# Designing a minibinder against a bacterial alpha/beta hydrolase

The most distinctive residue at this site is the serine of the Gly-x-Ser-x-Gly motif, familiar from alpha/beta hydrolases. The target was a bacterial member of that family, perhaps a single domain of it, and the binder had 83 residues. All structures here were computed, and every verdict on binding came from a predicted rating of the interface, with nothing measured.

Target sequence: MRFRAAEWHIDPHKIGVLGFSAGGHLVAATSVHFDKRLYADVDAADKVSCRPDFAVALYPGHLSVKAGSLDLTPDIASHITPQTPPTFLLQNENDNVDTIWDSLTYYAALIKVHVPVEFHSYAEGGHAFGLRRTKYPATAWPQLVEIWLQTIGMTSN

Starting binder: GKYREVDLEIDDDDDDDDIPLVIFFDADADPIPSPDEVRNLAKRLLGGKSARVRLRVYFDDDDDDDEAVFLLRLKGRAFVRVR

This is the structural model for those sequences.
């Protein structure tokens, strides 16, 4: 059985995006650029404008203009709106690849435009743990996202 | 850096309740997960509902040929973007 992209784009109001590191940046970019200019079409399914119904950005980068700043990168800042989808953010304070200021900045901006947002930050755990489960609490993120999706009404119980 | 995009088909149940999920991996940061790991993640996040997952894998490769396997093969088909 294969994926039929055209069939799953009939109602774009039920689409989720999730991403890690640079992929977390793409989640934010997709969330604020939900017209067609953000992604080049790879097949017919990609030609339909897709507004995400939820967004999960894990240790995203390149959202603050620099470490220590709460200024959003201009591309994100100029397109963030109250219609940006509900967002889940997670990033550790000791991330030495993408600064914690990226998540802090995006979190603050989402609050300012009244987008529902949940943010988890822990002191340790670093970057790029992906799907691996370790002793660090950040690696329990799938359980946190599961519950979050229930609380925002995206899934049942 | 350069990015390689891999579009993967995941088996779906042809169920109208499926939630399409697009997942962006950064192969320079994270190992590319196995098809079973992606499937289990989607099921967990969506409360056991079937999901149609489009996986996009990005990596910063100054060449092509890295030594690590970056291609994720899910049951059905795998797509590799031409460099």
């Amino acid at each position: 059985m294969r994926f039929r992209a055209a069939e799953w784009h009939i109602d774009p109001h039920k689409i989720g995006v999730l991403g890690f590191s640079a992929g977390g940046h793409l989640v934010a970019a997709t969330s604020v650029h939900f017209d067609k200019r953000l992604y080049a079409d790879v097949d017919a399914a990609d030609k339909v404008s897709c507004r995400p119904d939820f967004a999960v950005a894990l240790y995203p980068g390149h959202l603050s203009v620099k470490a220590g700043s709460l200024d959003l990168t201009p591309d994100i800042a100029s397109h963030i709106t109250p219609q940006t989808p509900p967002t889940f953010l997670l990033q550790n304070e000791n991330d030495n690849v993408d600064t914690i200021w990226d998540s802090l900045t995006y979190y603050a901006a989402l609050i300012k435009v009244h987008v529902p947002v949940e943010f988890h930050s822990y002191a340790e755990g670093g970057h790029a743990f992906g799907l691996r489960r370790t002793k660090y609490p950040a690696t329990a993120w799938p359980q946190l996202v599961e519950i979050w999706l229930q609380t925002i009404g995206m899934t049942s119980n | 850096g350069k990015y390689r995009e891999v579009d993967l088909e995941i088996d779906d149940d042809d169920d109208d309740d499926d939630i399409p999920l697009v997942i962006f991996f950064d192969a320079d940061a994270d190992p590319i997960p196995s098809p079973d790991e992606v499937r289990n993640l989607a099921k967990r996040l969506l409360g056991g509902k079937s999901a149609r997952v489009r996986l996009r894998v990005y990596f910063d490769d100054d060449d092509d040929d890295d030594e690590a396997v970056f291609l994720l093969r899910l049951k059905g088909r795998a797509f590799v973007r031409v460099r």

In the starting model, the binder's second strand paired with the target backbone from Gly16 to Phe20, just before that serine, Ser21. Each round mutated the working design, meaning the best binder so far.

## The pairing strand and first helix

Round 1 changed Ile19 to Lys and Leu41 to Val. Strand residue Ile19 had grazed target Lys14, while helix residue Leu41 rested on target Leu131, Trp141 and Pro142. The binder showed a large loss in predicted affinity and had no reliable pose. Lysine may have repelled Lys14, or valine may have been too short for the hydrophobic patch.

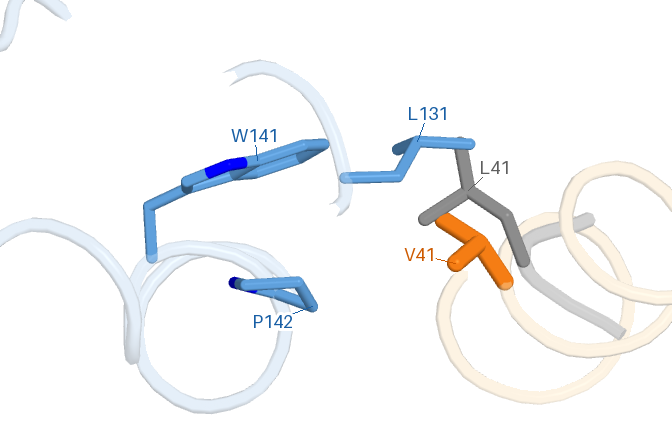
Leu41 to Val beside target Leu131, Trp141 and Pro142, with the old side chain gray, the new one orange and target residues blue. The close-ups each come from a single predicted structure, whose polar contacts are dashed; only those that persist from model to model count as bonds in the text.

Round 2 tried Phe24 to Leu and Leu41 to Trp, replacing the strand's ring against target Val17, Gly23, Leu26 and Val27 and the leucine against Trp141. Predicted binding went down sharply. No dependable pose emerged, though tryptophan could have overfilled its space.

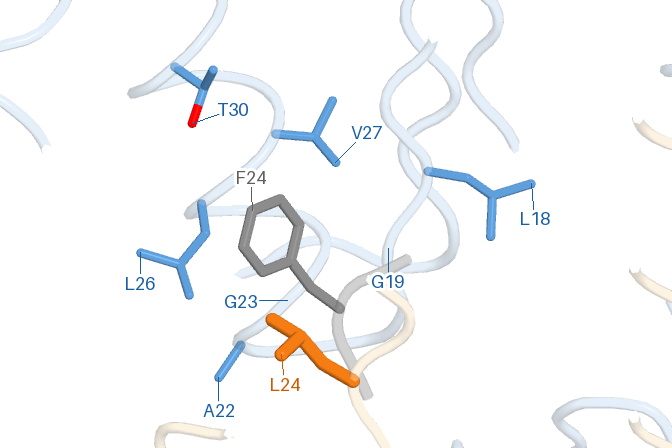
Phe24 to Leu, overlaid on the earlier pose, near target Gly23, Leu26 and Val27.

Round 3 made Arg52 to Glu in the third strand and Arg77 to Met in the second helix, neither having a steady target contact. Modelled affinity slipped. The placement became uncertain, and the contacts offered no explanation.

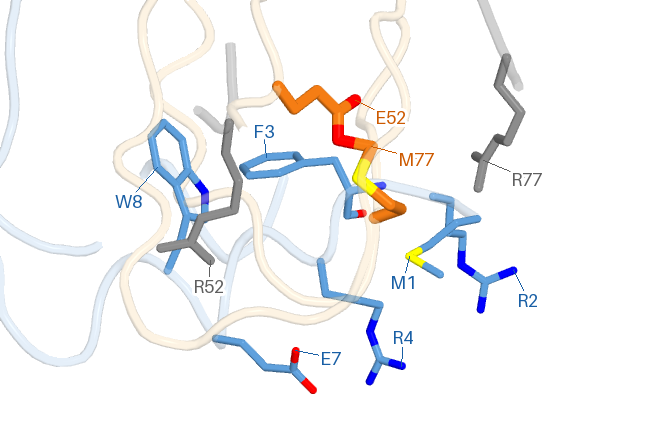
Arg77 to Met and Arg52 to Glu, overlaid on the earlier pose, near target Arg4, Glu7 and Trp8.

Round 4 combined Leu21 to Lys, at a strand position lying on target Gly16 and Phe54, with Arg77 to Gln, which had no steady partner. Binding was predicted to be worse. The pose was again unresolved, plausibly because a charge suited that nonpolar surface poorly.

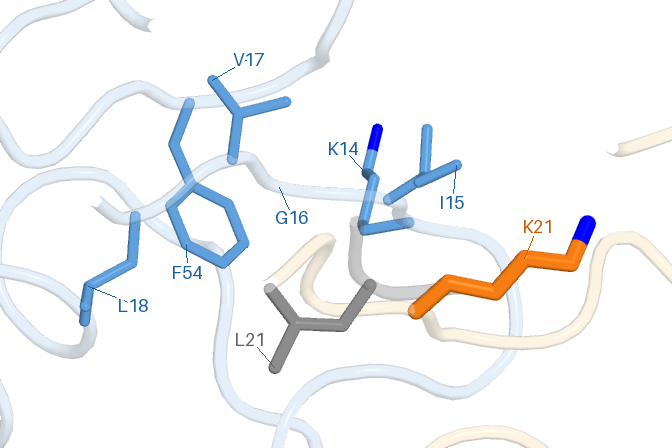
Leu21 to Lys near target Gly16, Leu18 and Phe54.

Round 5 brought Pro20 to Leu, Ala29 to Val and Leu45 to Val. Strand residue Pro20 had a backbone hydrogen bond to target Gly16, loop residue Ala29 brushed target Ser21, His127 and Ala128, and helix residue Leu45 met target Pro142 and Val145. The set was predicted to be strongly beneficial and became the working design.

In a shifted pose, Leu20 touched target Pro12 and added a backbone bond to Lys14. Val29 settled against target Ala128, and Val45 kept the leucine's partners. Proline lacks a backbone NH, so replacing it probably extended the strand pairing, although no mutation was tested alone.

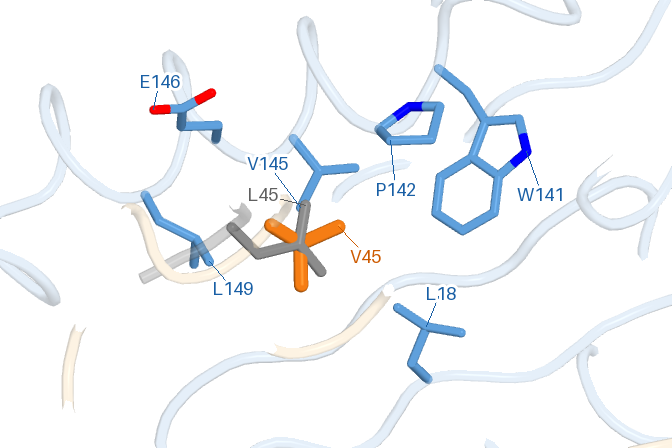
Leu45 to Val near target Pro142, Val145 and Leu149.

## Strand side chains and the adjoining loop

Round 6 changed Val22 to Phe, Tyr58 to Trp and Arg83 to Leu. Val22 had backbone bonds to target Gly16 and Leu18, Tyr58 in the third strand leaned on target Ala22, and terminal Arg83 was free. The variant lost predicted affinity. Phe22 added packing against target Ile15 and Val17, and Trp58 kept its partner, but binder Ile19 left target Lys14. The larger rings may have nudged the strand aside.

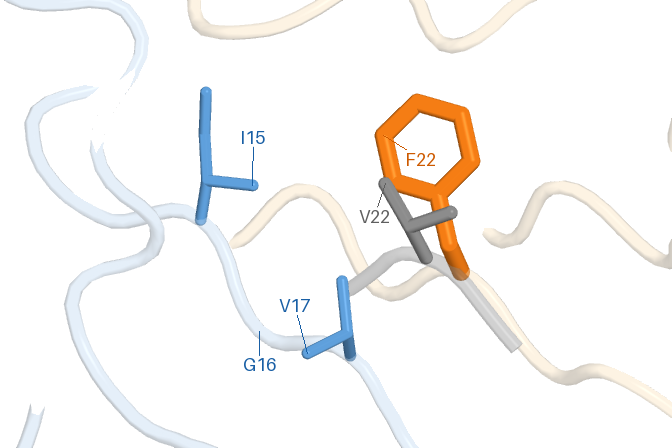
Val22 to Phe beside target Ile15, Gly16 and Val17.

Round 7 made Ile19 to Leu, Asp26 to Glu and Tyr58 to His. Ile19 had lain on target Lys14 and Phe54, Asp26 at the strand's end hydrogen-bonded to target Ser21 and the Ala22 backbone, and Tyr58 touched Ala22. Computed binding fell steeply. Leu19 kept its partners, but Glu26 lost its hydrogen bonds and His58 lost contact, suggesting that the damage lay around Ala22.

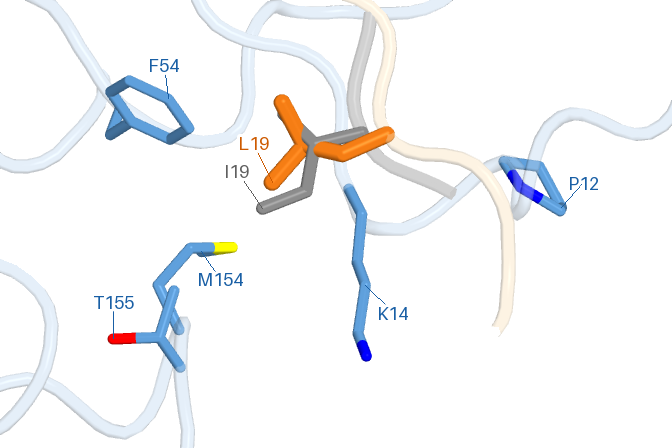
Ile19 to Leu near target Lys14 and Phe54.

Round 8 tried Glu5 to Gln, Val45 to Ala and Leu46 to Met. Glu5 in the first strand had no steady partner, Val45 sat on target Pro142 and Val145, and neighboring Leu46 skimmed target Phe54, Leu149 and Thr155. Predicted affinity dropped a long way. Met46 reached target Leu149 and Gln5 grazed Val42 and Asp43, but Ala45 hardly met the target helix. A methyl group was probably too small there.

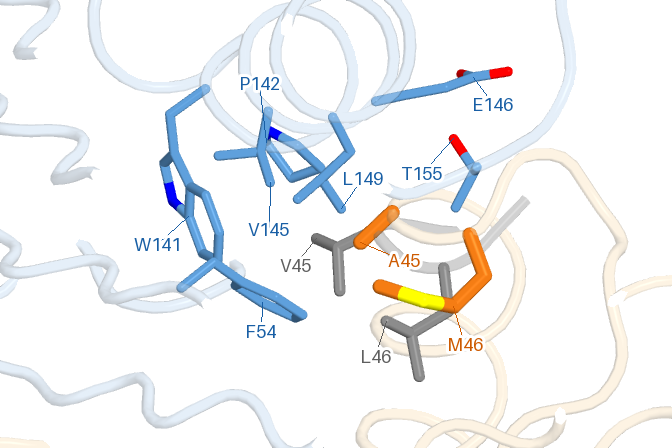
Val45 to Ala and Leu46 to Met near target Pro142, Val145 and Leu149.

Round 9 paired Val29 to Tyr with Leu41 to Arg, altering the contacts with target Ala128 and with the Leu131, Trp141 and Pro142 patch. Binding was expected to be much worse. No trustworthy pose remained. Burying arginine in that patch would be costly, though the bulky tyrosine could also have interfered.

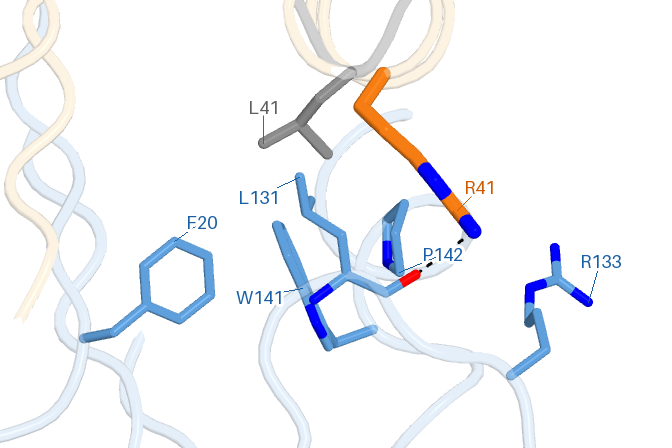
Leu41 to Arg near target Leu131, Arg133 and Trp141.

## The flanks of the interface

Round 10 changed Glu5 to Arg and Arg83 to Gln, both without steady contacts. The pair was predicted to be roughly neutral, and the working design stayed. Arg5 only brushed target Asp46, and Gln83 remained free. Binder Asp26 lost its hydrogen bond to target Ser21, suggesting that this bond was dispensable.

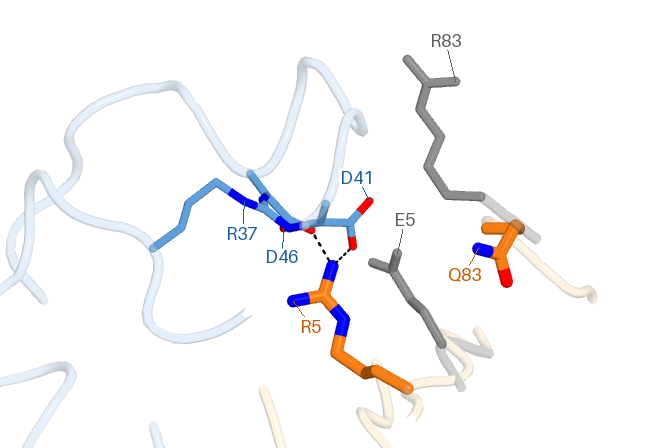
Glu5 to Arg and Arg83 to Gln, with the old binder overlaid on the new pose, near target Arg37, Asp41 and Asp46.

Round 11 made Leu46 to Lys and Arg52 to Ile. Leu46 had lightly touched target Phe54, Leu149 and Thr155, while Arg52 by now formed salt bridges with target Asp43 and Asp46. The binder showed a large predicted loss. Ile52 found target Trp8 and Ile10, but Lys46 held nothing, and binder Val45 slid from Pro142 and Val145 to Leu149. Either the lost salt bridges or the displaced helix could have been responsible.

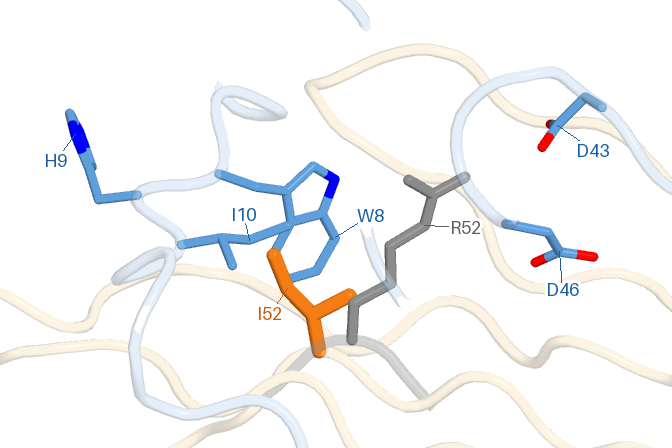
Arg52 to Ile near target Trp8, Ile10, Asp43 and Asp46.

Round 12 revisited Leu46 to Met, at that same light contact, with Arg54 to Gln, which removed a third-strand salt bridge to target Asp46. Predicted binding stayed about level, and neither mutation was kept. Met46 skimmed the same surface as leucine, and Gln54 had no partner. The bridge therefore seemed expendable, and methionine an unlikely cause of the loss in round 8.

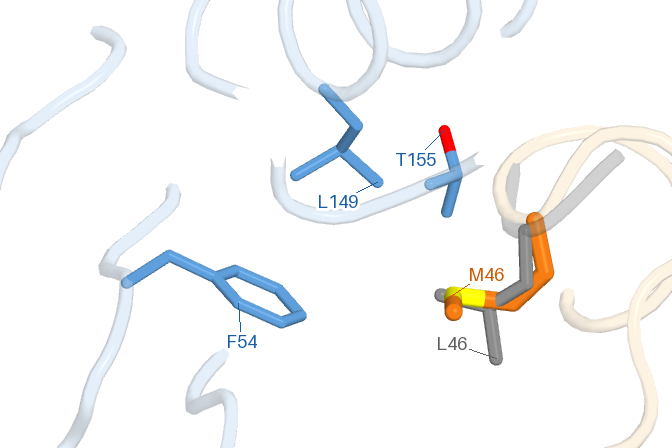
Leu46 to Met near target Phe54, Leu149 and Thr155.

Round 13 combined Ile23 to Thr, Asp26 to Glu and Tyr58 to Arg. Strand residue Ile23 had grazed target Leu18 and Phe20, Asp26 bonded to Ser21 and Ala22, and Tyr58 touched Ala22. Modelled affinity sank heavily. Thr23 packed against target Leu18, but Glu26 lost the hydrogen bonds and Arg58 lost contact. This echoed round 7, without separating positions 26 and 58.

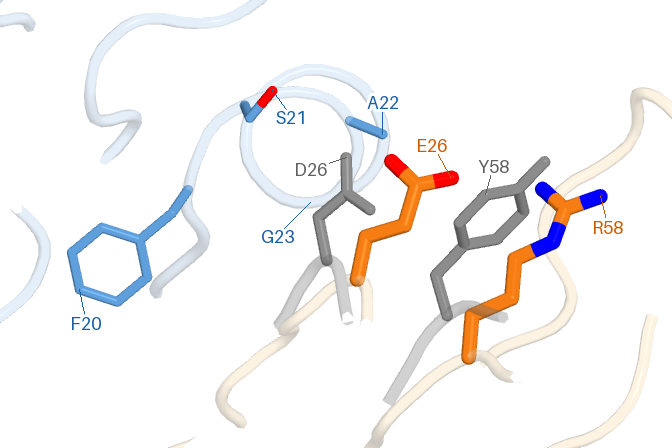
Asp26 to Glu and Tyr58 to Arg near target Ser21 and Ala22.

Round 14 tried Ile23 to Ala and, in the loop, Pro33 to Phe. These had made only glancing contact, the first with target Leu18 and Phe20 and the second with Leu131. Predicted binding was worse. Phe33 pressed onto Leu131 and Ala23 still grazed Leu18, but binder Phe24 lost its backbone bond to target Phe20. Frayed strand pairing may have outweighed the new packing.

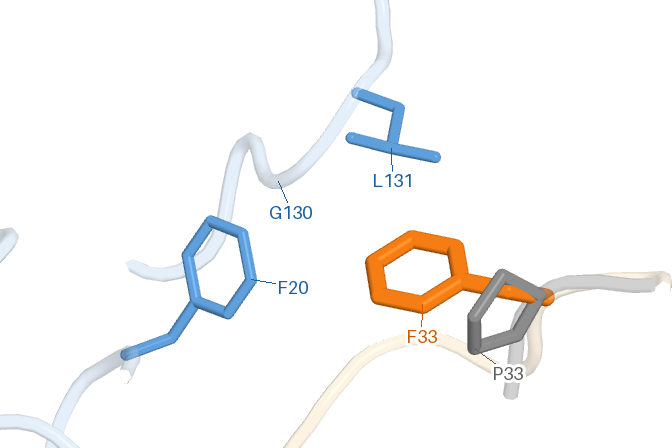
Pro33 to Phe near target Phe20, Gly130 and Leu131.

## The hydrophobic face and its rim

Round 15 made Phe24 to Leu and Leu41 to Phe. Phe24 had rested on target Val17, Gly23, Leu26 and Val27, and Leu41 on Leu131, Trp141 and Pro142. The pair was predicted to benefit binding and was carried forward.

Leu24 retained its backbone bonds and its packing against target Gly23 and Leu26. Phe41 kept the whole patch and also reached target Leu18, while binder Asp17 gained contact with target His9, Ile10 and Asp11. Phenylalanine may have filled a space that tryptophan overfilled in round 2, which also carried Leu24, but the background had changed since then.

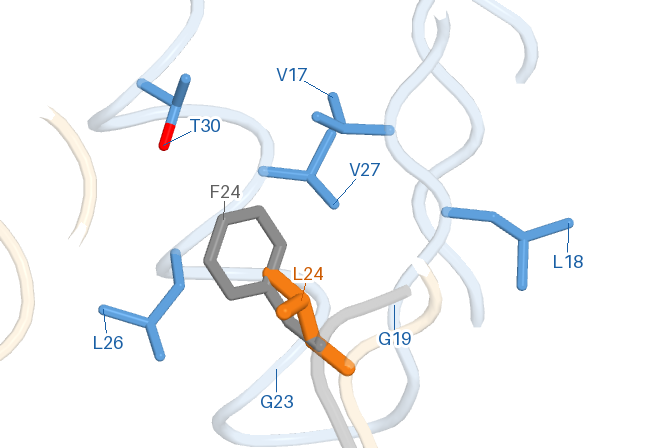
Phe24 to Leu near target Val17, Gly23 and Leu26.

Round 16 changed Ile23 to Leu and Arg44 to Ile. Ile23 had brushed target Leu18 and Phe20, and helix residue Arg44 just reached target Glu146. Predicted affinity suffered a large loss. Leu23 packed against target Leu18 and Ile44 against Pro142 and Gln143, yet binder Asp17 lost its new contacts. The extra packing may have come at the expense of the overall fit.

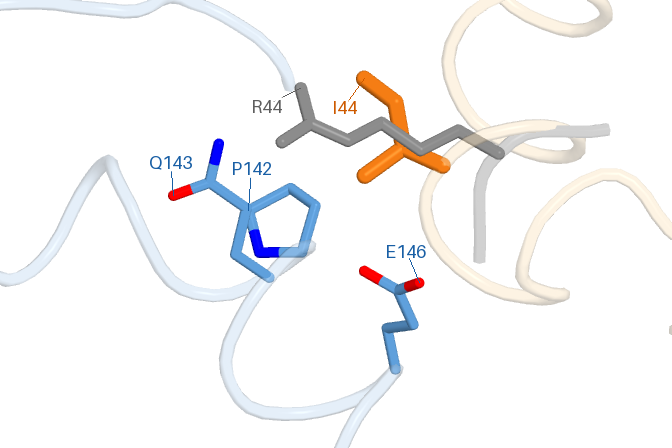
Arg44 to Ile near target Pro142, Gln143 and Glu146.

Round 17 made Leu21 to Phe, Val29 to Gln and Glu37 to Asp. Leu21 had covered target Gly16 and Phe54, Val29 now skimmed Ser21, His127 and Ala128, and helix residue Glu37 grazed Leu131. Computed binding went far down. Phe21 traded target Gly16 for Leu18, Gln29 met Ala22, and Asp37 changed little. Binder Asp17 again came away, perhaps because the ring repositioned the strand.

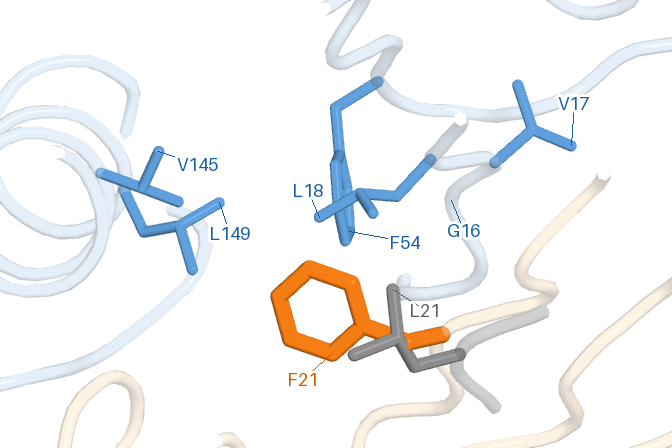
Leu21 to Phe near target Gly16, Leu18 and Phe54.

Round 18 tried Val29 to Ile, at that light loop contact, and Val80 to Leu, where the second helix met target Ala45. Predicted affinity was essentially preserved, and the working design was unchanged. Ile29 brushed the same residues, while Leu80 lost contact, so the packing on Ala45 apparently mattered little.

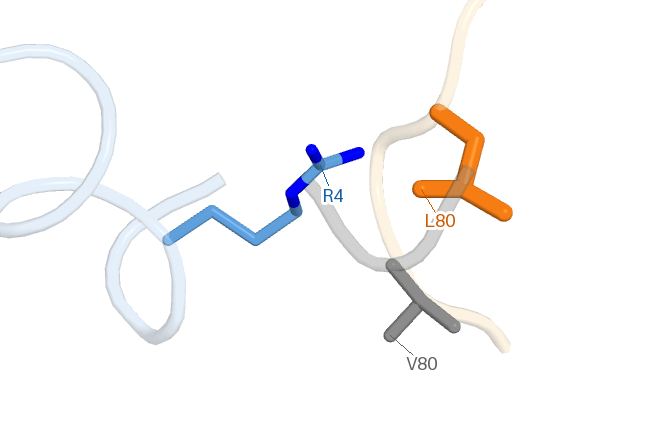
Val29 to Ile and Val80 to Leu, with the old binder overlaid on the new pose, near target Arg4.

## What the target wants

The best design came from round 15 and carried Pro20 to Leu, Phe24 to Leu, Ala29 to Val, Leu41 to Phe and Leu45 to Val. Its predicted binding was far better than at the start, with a confidently modelled interface.

Final binder: GKYREVDLEIDDDDDDDDILLVILFDADVDPIPSPDEVRNFAKRVLGGKSARVRLRVYFDDDDDDDEAVFLLRLKGRAFVRVR

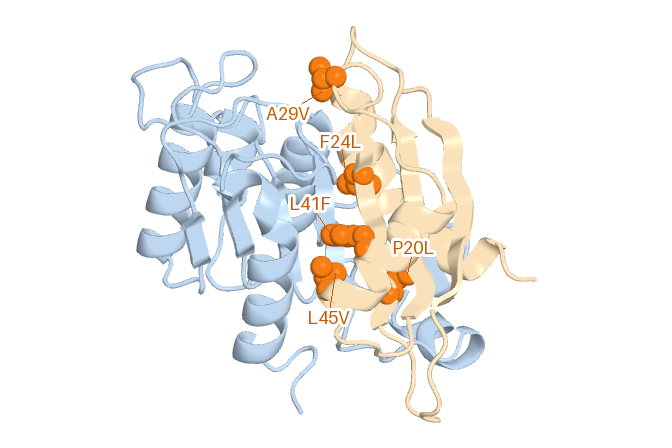
The final complex, with the target pale blue, the binder pale orange and side chains that differ from the start as orange spheres.

The predictions favored a continuous binder strand whose positions 20, 22 and 24 paired with the target backbone from Lys14 to Phe20, with aliphatic side chains from 19 to 24 and a free backbone NH at 20. On the first helix, they favored phenylalanine at 41 against target Leu18, Leu131, Trp141 and Pro142, and valine at 45 against Pro142. The best design also kept Asp26 and Tyr58 near target Ala22 and Leu26, and position 29 accepted valine or isoleucine.

Since mutations came in groups, the warnings remain inferences. The predictions argued against positive charge at binder positions 19, 21, 41 and 46, aromatic rings at 21 and 22, valine or tryptophan at 41, alanine at 45, and replacing Ile23 or Asp26. Positions 5, 54, 80 and 83 looked tolerant, and added hydrophobic contact was no guarantee of better predicted binding.